Engineer: Which surface does the binder cover? The target is a cyanobacterial protein containing an IS116/IS110/IS902 transposase C-terminal domain.

Target: MQQQEQNRLATADPILVEAINAHIDFLKDQIEMTKKLIRQHFDQHPHLKSQRDLLTSIPGIAELTATVLLAEIRDISAFDTADQLAAFAGLTPREFSSGSSIHGKPRLSKMGNSRLRKALFMPAIVARRYNSPIASFCARLTAKGKSKMSVIGAVMHKLLRQVFGVLKSQRSFDPNFVQIPS

Starting minibinder: DLRKLFNVLQKLEKRFKKIVKKSDDEDAKLAFDELEDYIKKVANKKEITEDDLIQIAIKFAALYELLNSQ

Predicted complex (target, then binder):
Amino acid sequence: MQQQEQNRLATADPILVEAINAHIDFLKDQIEMTKKLIRQHFDQHPHLKSQRDLLTSIPGIAELTATVLLAEIRDISAFDTADQLAAFAGLTPREFSSGSSIHGKPRLSKMGNSRLRKALFMPAIVARRYNSPIASFCARLTAKGKSKMSVIGAVMHKLLRQVFGVLKSQRSFDPNFVQIPS
Amino acid sequence: DLRKLFNVLQKLEKRFKKIVKKSDDEDAKLAFDELEDYIKKVANKKEITEDDLIQIAIKFAALYELLNSQ
Repeated sequence: MQQQEQNRLATADPILVEAINAHIDFLKDQIEMTKKLIRQHFDQHPHLKSQRDLLTSIPGIAELTATVLLAEIRDISAFDTADQLAAFAGLTPREFSSGSSIHGKPRLSKMGNSRLRKALFMPAIVARRYNSPIASFCARLTAKGKSKMSVIGAVMHKLLRQVFGVLKSQRSFDPNFVQIPS
Repeated sequence: DLRKLFNVLQKLEKRFKKIVKKSDDEDAKLAFDELEDYIKKVANKKEITEDDLIQIAIKFAALYELLNSQ
């Protein structure tokens, strides 16, 4: 039964392609229903709309991701710099071969907020495609020969800096704002 | 019931696996591997939490966006 289904997918037959597209639309509906049920079941923040809108203005960050980020960050005023927030999330590029600074660091990065870090992995993959400052950053790292996983780790860090920026400024993400060095 | 919702997500993951095997999208494959690994970890837990389900939903949403943008 699985082999027959795999064979149908591999042929790229027009009828099979139409069936796959209908299946994808069904999957979209199931994902949206699941997101709604999770939100209804676990709503701890009855009024977060404006803060979620700020975060979702960042290409790559969806509404549910924004909800998790807000829950884990709690109060952005606790962080004076984006580097402090990144340290809280345990986000340090492993490919920077400063050696002792990475391996000699206290256990803080391993004991950082893993929920925050885990919430950024998938958005980082998406942001490489849709977040123009991040796409440009990725192109430069790829040109230097960085591995795919190394690039994704760096993107997670860059994306969290964008999160810090919109929460501190209380302004929606503006890709042209990157032209003004901070 | 968190277990029932998790069972729905497991079935959904199997359907995405078939689609990802067809795809040449390296990002979608990476995202799916992360999703699959996370679901396996949750399946081995004695108690499924709200955080587990939220993380799975985030991963599904990202995977769908990658596959749908082709």

Analyst: Its three helices cover a helical surface with hydrophobic side chains such as the target's L27, I38 and M122, and basic ones such as R115 and R129. All structures and binding outcomes here are computed, not measured.

Engineer: Does A31E in the binder raise binding?

Analyst: It doesn't; predicted binding falls. A31, in helix 2, rests against the target's M122, and with glutamate the model cannot place the binder reliably. A larger, charged side chain probably fits poorly against methionine.

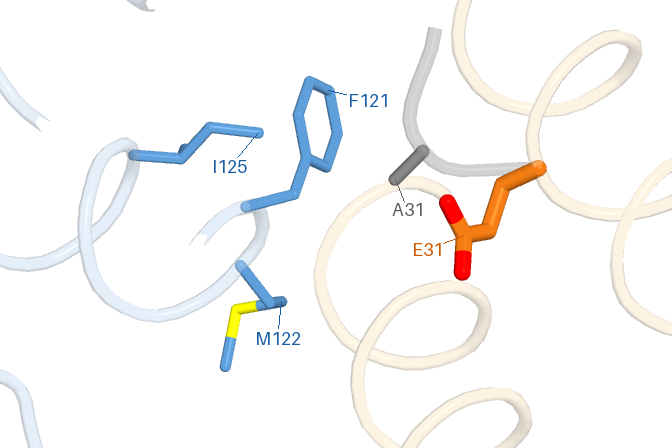
A31E near the target's F121, M122 and I125, with the old side chain gray, the new one orange and target residues blue. Here and below, any dashes link polar atoms that lie close in one sampled model; a bond that most other predictions lack is treated as absent in the text.

Engineer: Does K18I improve complementarity?

Analyst: No, predicted binding is about unchanged. Neither side chain at this helix 1 position keeps a contact with the target. The binder's K22 picks up the target's L16, to no evident benefit, so K18 stays.

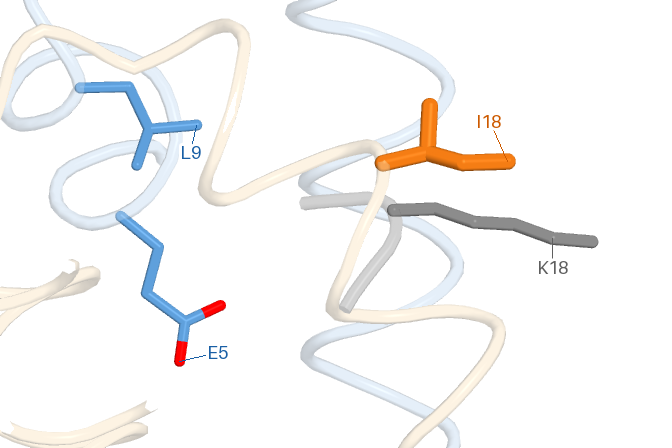
K18I with the target's E5 and L9.

Engineer: Is E50W likely to strengthen binding?

Analyst: Yes, the prediction improves. E50, in helix 3, has no lasting contact, whereas tryptophan reaches the target's I38, plausibly burying hydrophobic surface. This variant becomes the best design so far.

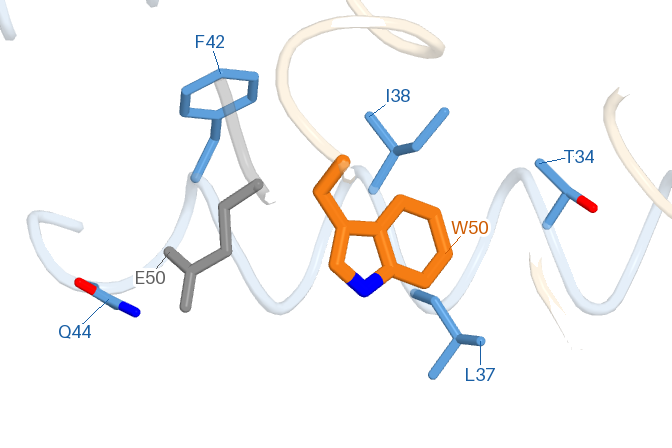
E50W with the target's T34, L37, I38 and F42.

Engineer: Would ordering D27N give me a better binder than I have now?

Analyst: No, a far worse one is predicted. D27, in helix 2, lies against the target's I125 and forms salt bridges with R128 and R129. With asparagine, no reliable arrangement emerges. The two are similar in size, so the lost charge is the likely cause.

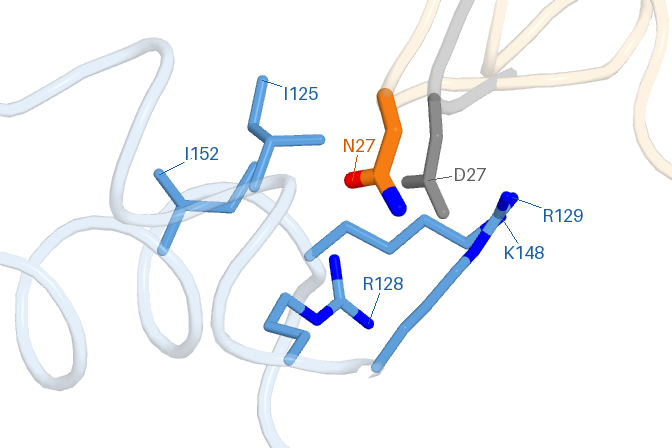
D27N with the target's I125, R128 and R129.

Engineer: Does E34N raise binding?

Analyst: It does, in the model. Both side chains, in helix 2, touch the target's F121 and M122, and a neutral amide may suit these nonpolar neighbors better. Elsewhere, binder I19 and L66 gain target H23 and I125, respectively, while binder E65 loses V126, so the cause is uncertain. N34 joins W50 in the best design so far.

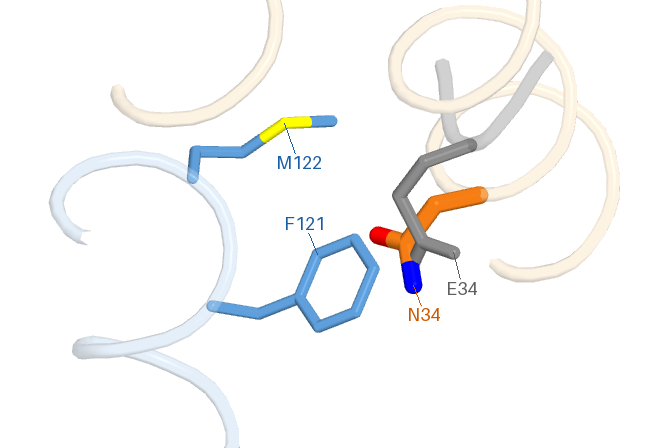
E34N with the target's F121 and M122.

Engineer: Does L5S improve the fit?

Analyst: No, predicted binding worsens sharply. L5, in helix 1, only grazes the target's T34 and L37, and serine just brushes Q30. Other contacts go too, including binder W50's hydrogen bond to target H41 and binder I54's contact with V68. Leucine may brace the surrounding interface.

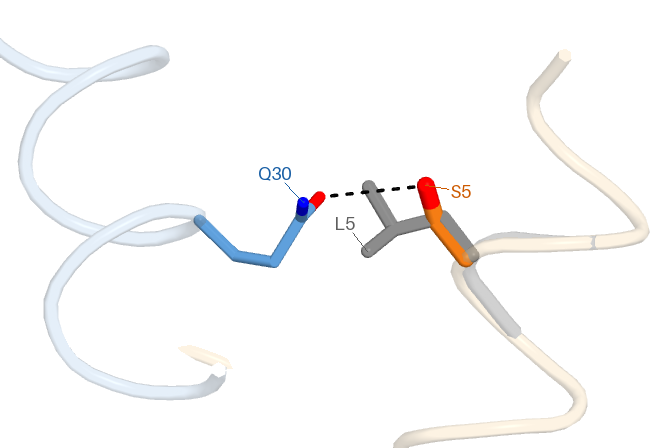
L5S with the target's Q30, the old binder laid onto the new pose.

Engineer: Is L12S likely to strengthen binding?

Analyst: No, it is expected to weaken it greatly. L12 sits against the target's L27 and Q30, while serine merely skims F26. Despite new contacts from binder I19 and F60, its helix 1 neighbors L9, R15 and F16 lose target T34, L27 and I31, respectively. Leucine's bulk seems to seat this helix.

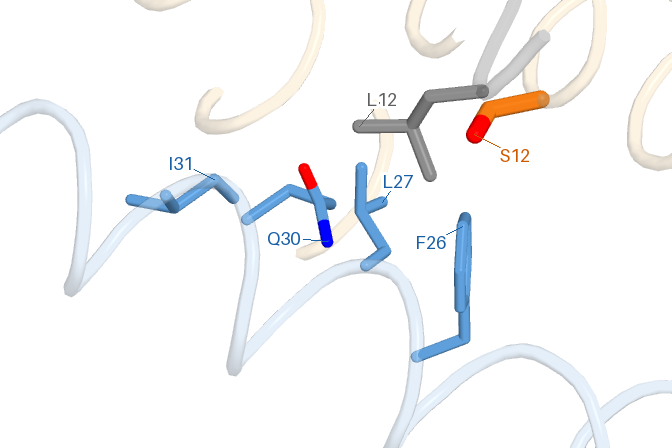
L12S with the target's F26, L27, Q30 and I31.

Engineer: Would E65P be a better binder to order?

Analyst: No, a much worse one, by prediction. E65 leans on the target's Y130, which proline hardly reaches. Binder E26 gains a salt bridge to target K148, but binder Y64 loses I31, and L66 loses its backbone hydrogen bond to target R129. Proline, lacking a backbone NH, probably distorts helix 3.

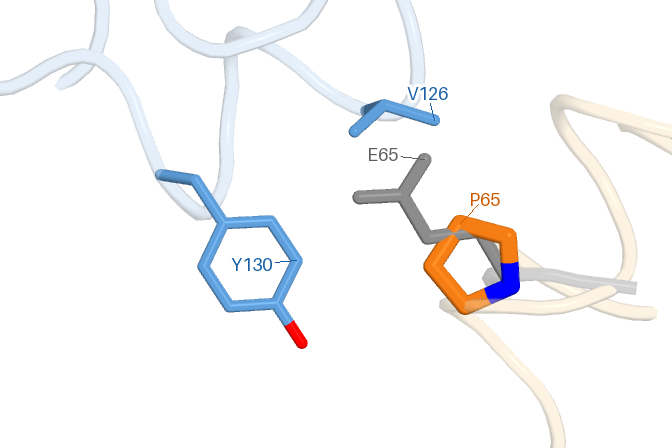
E65P with the target's V126 and Y130.

Engineer: Does Q55F raise binding?

Analyst: It does, computationally. Q55, in helix 3, touches only the target's K118. Phenylalanine keeps that contact and adds V68, R115 and A119. The ring likely fills a hollow lined partly by the nonpolar stems of the basic residues. The best design so far now includes F55.

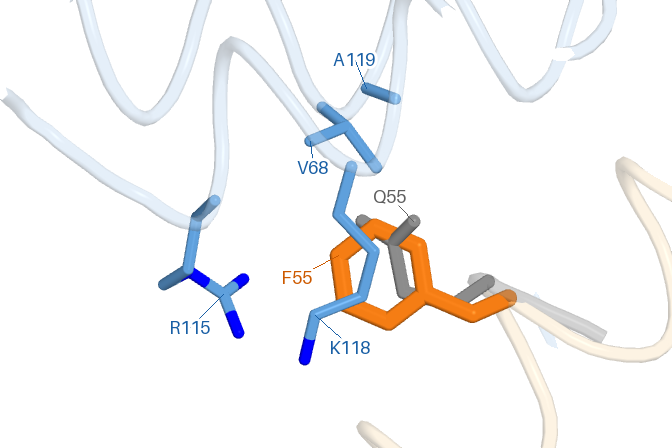
Q55F with the target's V68, R115, K118 and A119.

Engineer: Does W50V improve complementarity?

Analyst: No, modelled binding drops steeply. In the best design so far, W50 covers the target's I38, H41 and F42 and hydrogen-bonds to H41. Valine holds none of these, the binder moves, and helix 1 loses contacts. Hydrophobicity alone seems insufficient without tryptophan's reach and perhaps its ring NH.

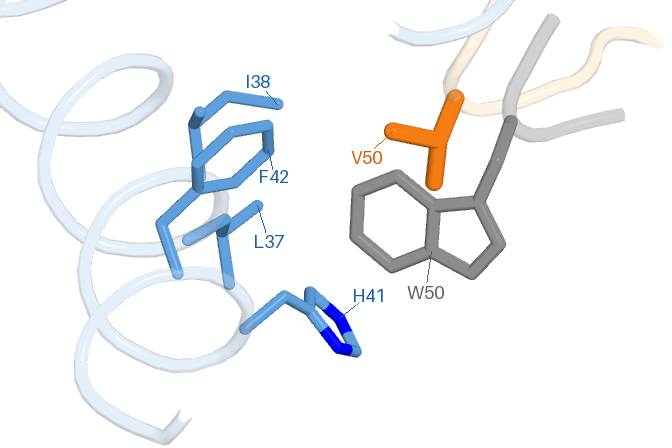
W50V with the target's L37, I38, H41 and F42.

Engineer: Is K59Q likely to strengthen binding?

Analyst: No, the model has it much weaker. Lysine and glutamine both meet the target's M122 from helix 3, yet the binder settles differently. Length or charge may matter, but the contacts don't explain the loss.

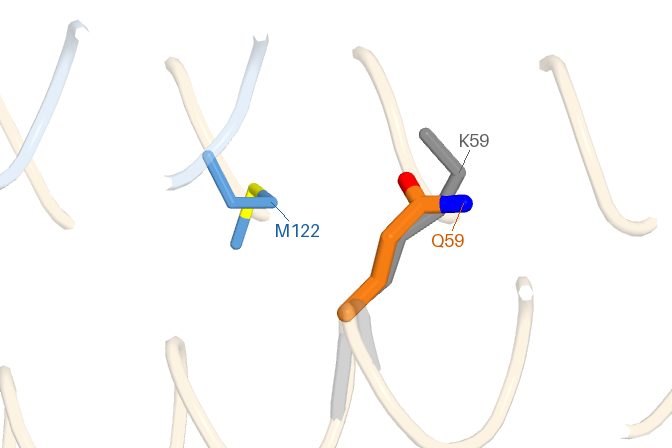
K59Q with the target's M122, the old binder laid onto the new pose.

Engineer: Would ordering V8K get me a better binder?

Analyst: No, a predicted equivalent. V8, in helix 1, only brushes the target's Q30, and lysine makes no consistent contact, while binder E65 gains target V126. The position looks peripheral, and V8 stays.

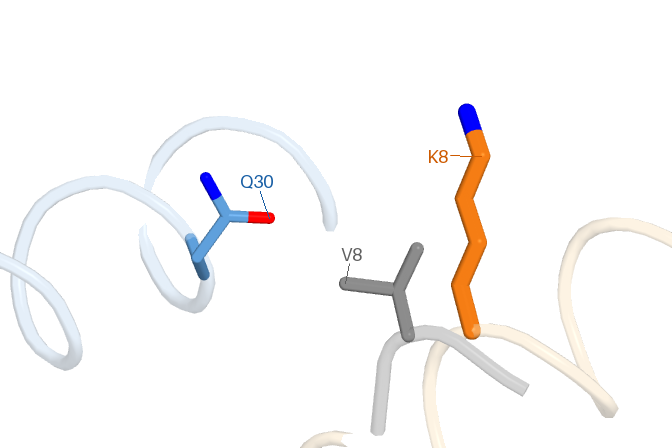
V8K with the target's Q30.

Engineer: Does L9F raise binding?

Analyst: It doesn't; predicted binding is flat. Phenylalanine keeps leucine's contact with the target's T34 and adds I38, but the binder repositions. Its V8, L12 and E65 gain contacts, while its F16 and L30 lose some. The changes may cancel, and L9 stays.

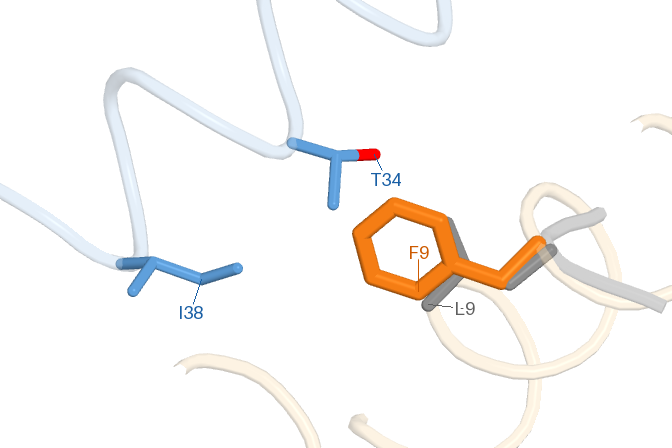
L9F with the target's T34 and I38.

Engineer: Does F55S improve the fit?

Analyst: No, computed binding is far poorer. Serine gives up the ring's hold on the target's V68, R115, K118 and A119, and helix 1 loses contacts too. Together with the glutamine result, this suggests the site rewards nonpolar bulk.

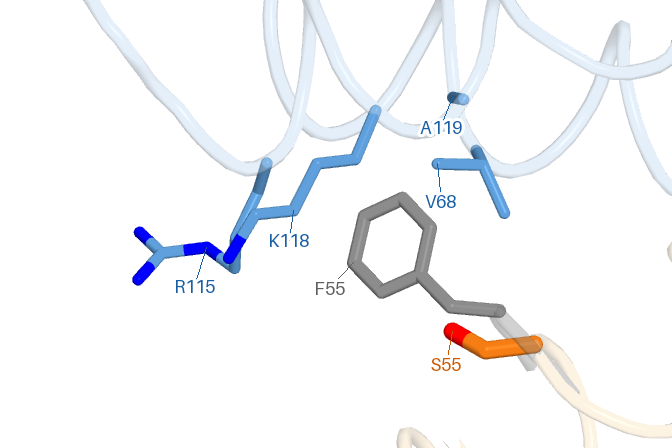
F55S with the target's V68, R115, K118 and A119.

Engineer: Is I54S likely to strengthen binding?

Analyst: No, the prediction is weaker. I54, in helix 3, nestles among the target's I38, F42 and V68, whereas serine only skims I38, F42 and L64. A small polar group probably leaves this hydrophobic patch underfilled.

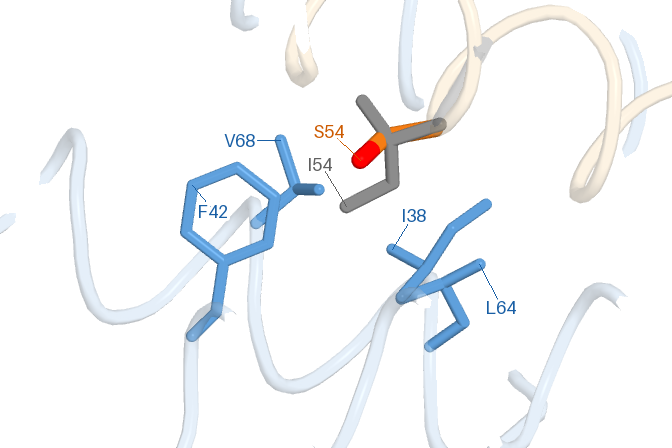
I54S with the target's I38, F42, L64 and V68.

Engineer: Would E65L give me a better binder?

Analyst: No, about the same is expected. Glutamate lightly touches the target's V126 and Y130, and leucine sits more firmly on V126. The charge seems dispensable, which fits a backbone explanation for proline's effect. E65 stays.

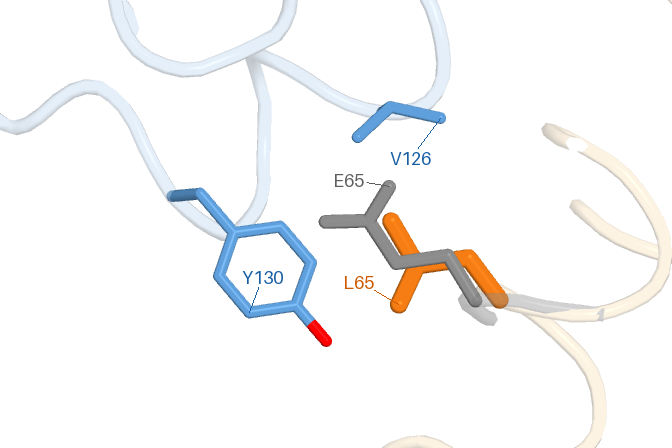
E65L with the target's V126 and Y130.

Engineer: Which design is best overall?

Analyst: The one with E34N/E50W/Q55F, predicted to bind far better than the start, with a confidently modelled interface.

Its sequence: DLRKLFNVLQKLEKRFKKIVKKSDDEDAKLAFDNLEDYIKKVANKKEITWDDLIFIAIKFAALYELLNSQ

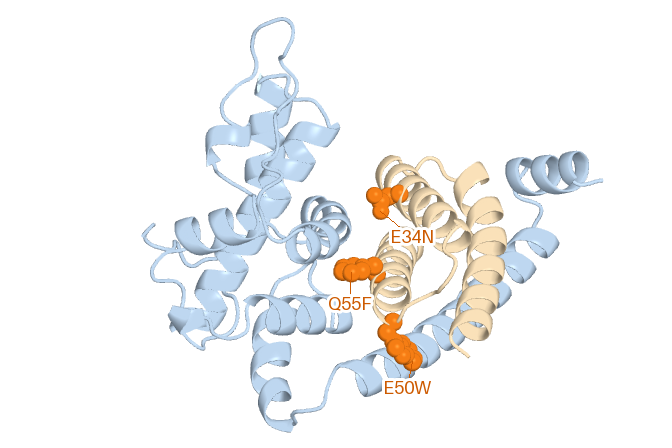
The whole final complex, with the target pale blue, the binder pale orange and side chains that differ from the start as orange spheres.

Engineer: What does this target want from a binder?

Analyst: The predictions favor large nonpolar side chains on helix 3: W50 over the target's I38, H41 and F42, I54 against I38, F42 and V68, and F55 among V68, R115, K118 and A119. On helix 1 they favor leucines at 5 and 12, facing the target's T34 and L27.

Around the target's M122, they prefer the binder's small A31, neutral N34 and, for unclear reasons, K59. Negative charge is favored at binder position 27, opposite the target's R128 and R129.

They argue against shrinking the hydrophobic anchors, neutralizing D27, or placing glutamate at 31 or proline at 65. The substitutions V8K, L9F, K18I and E65L make little predicted difference.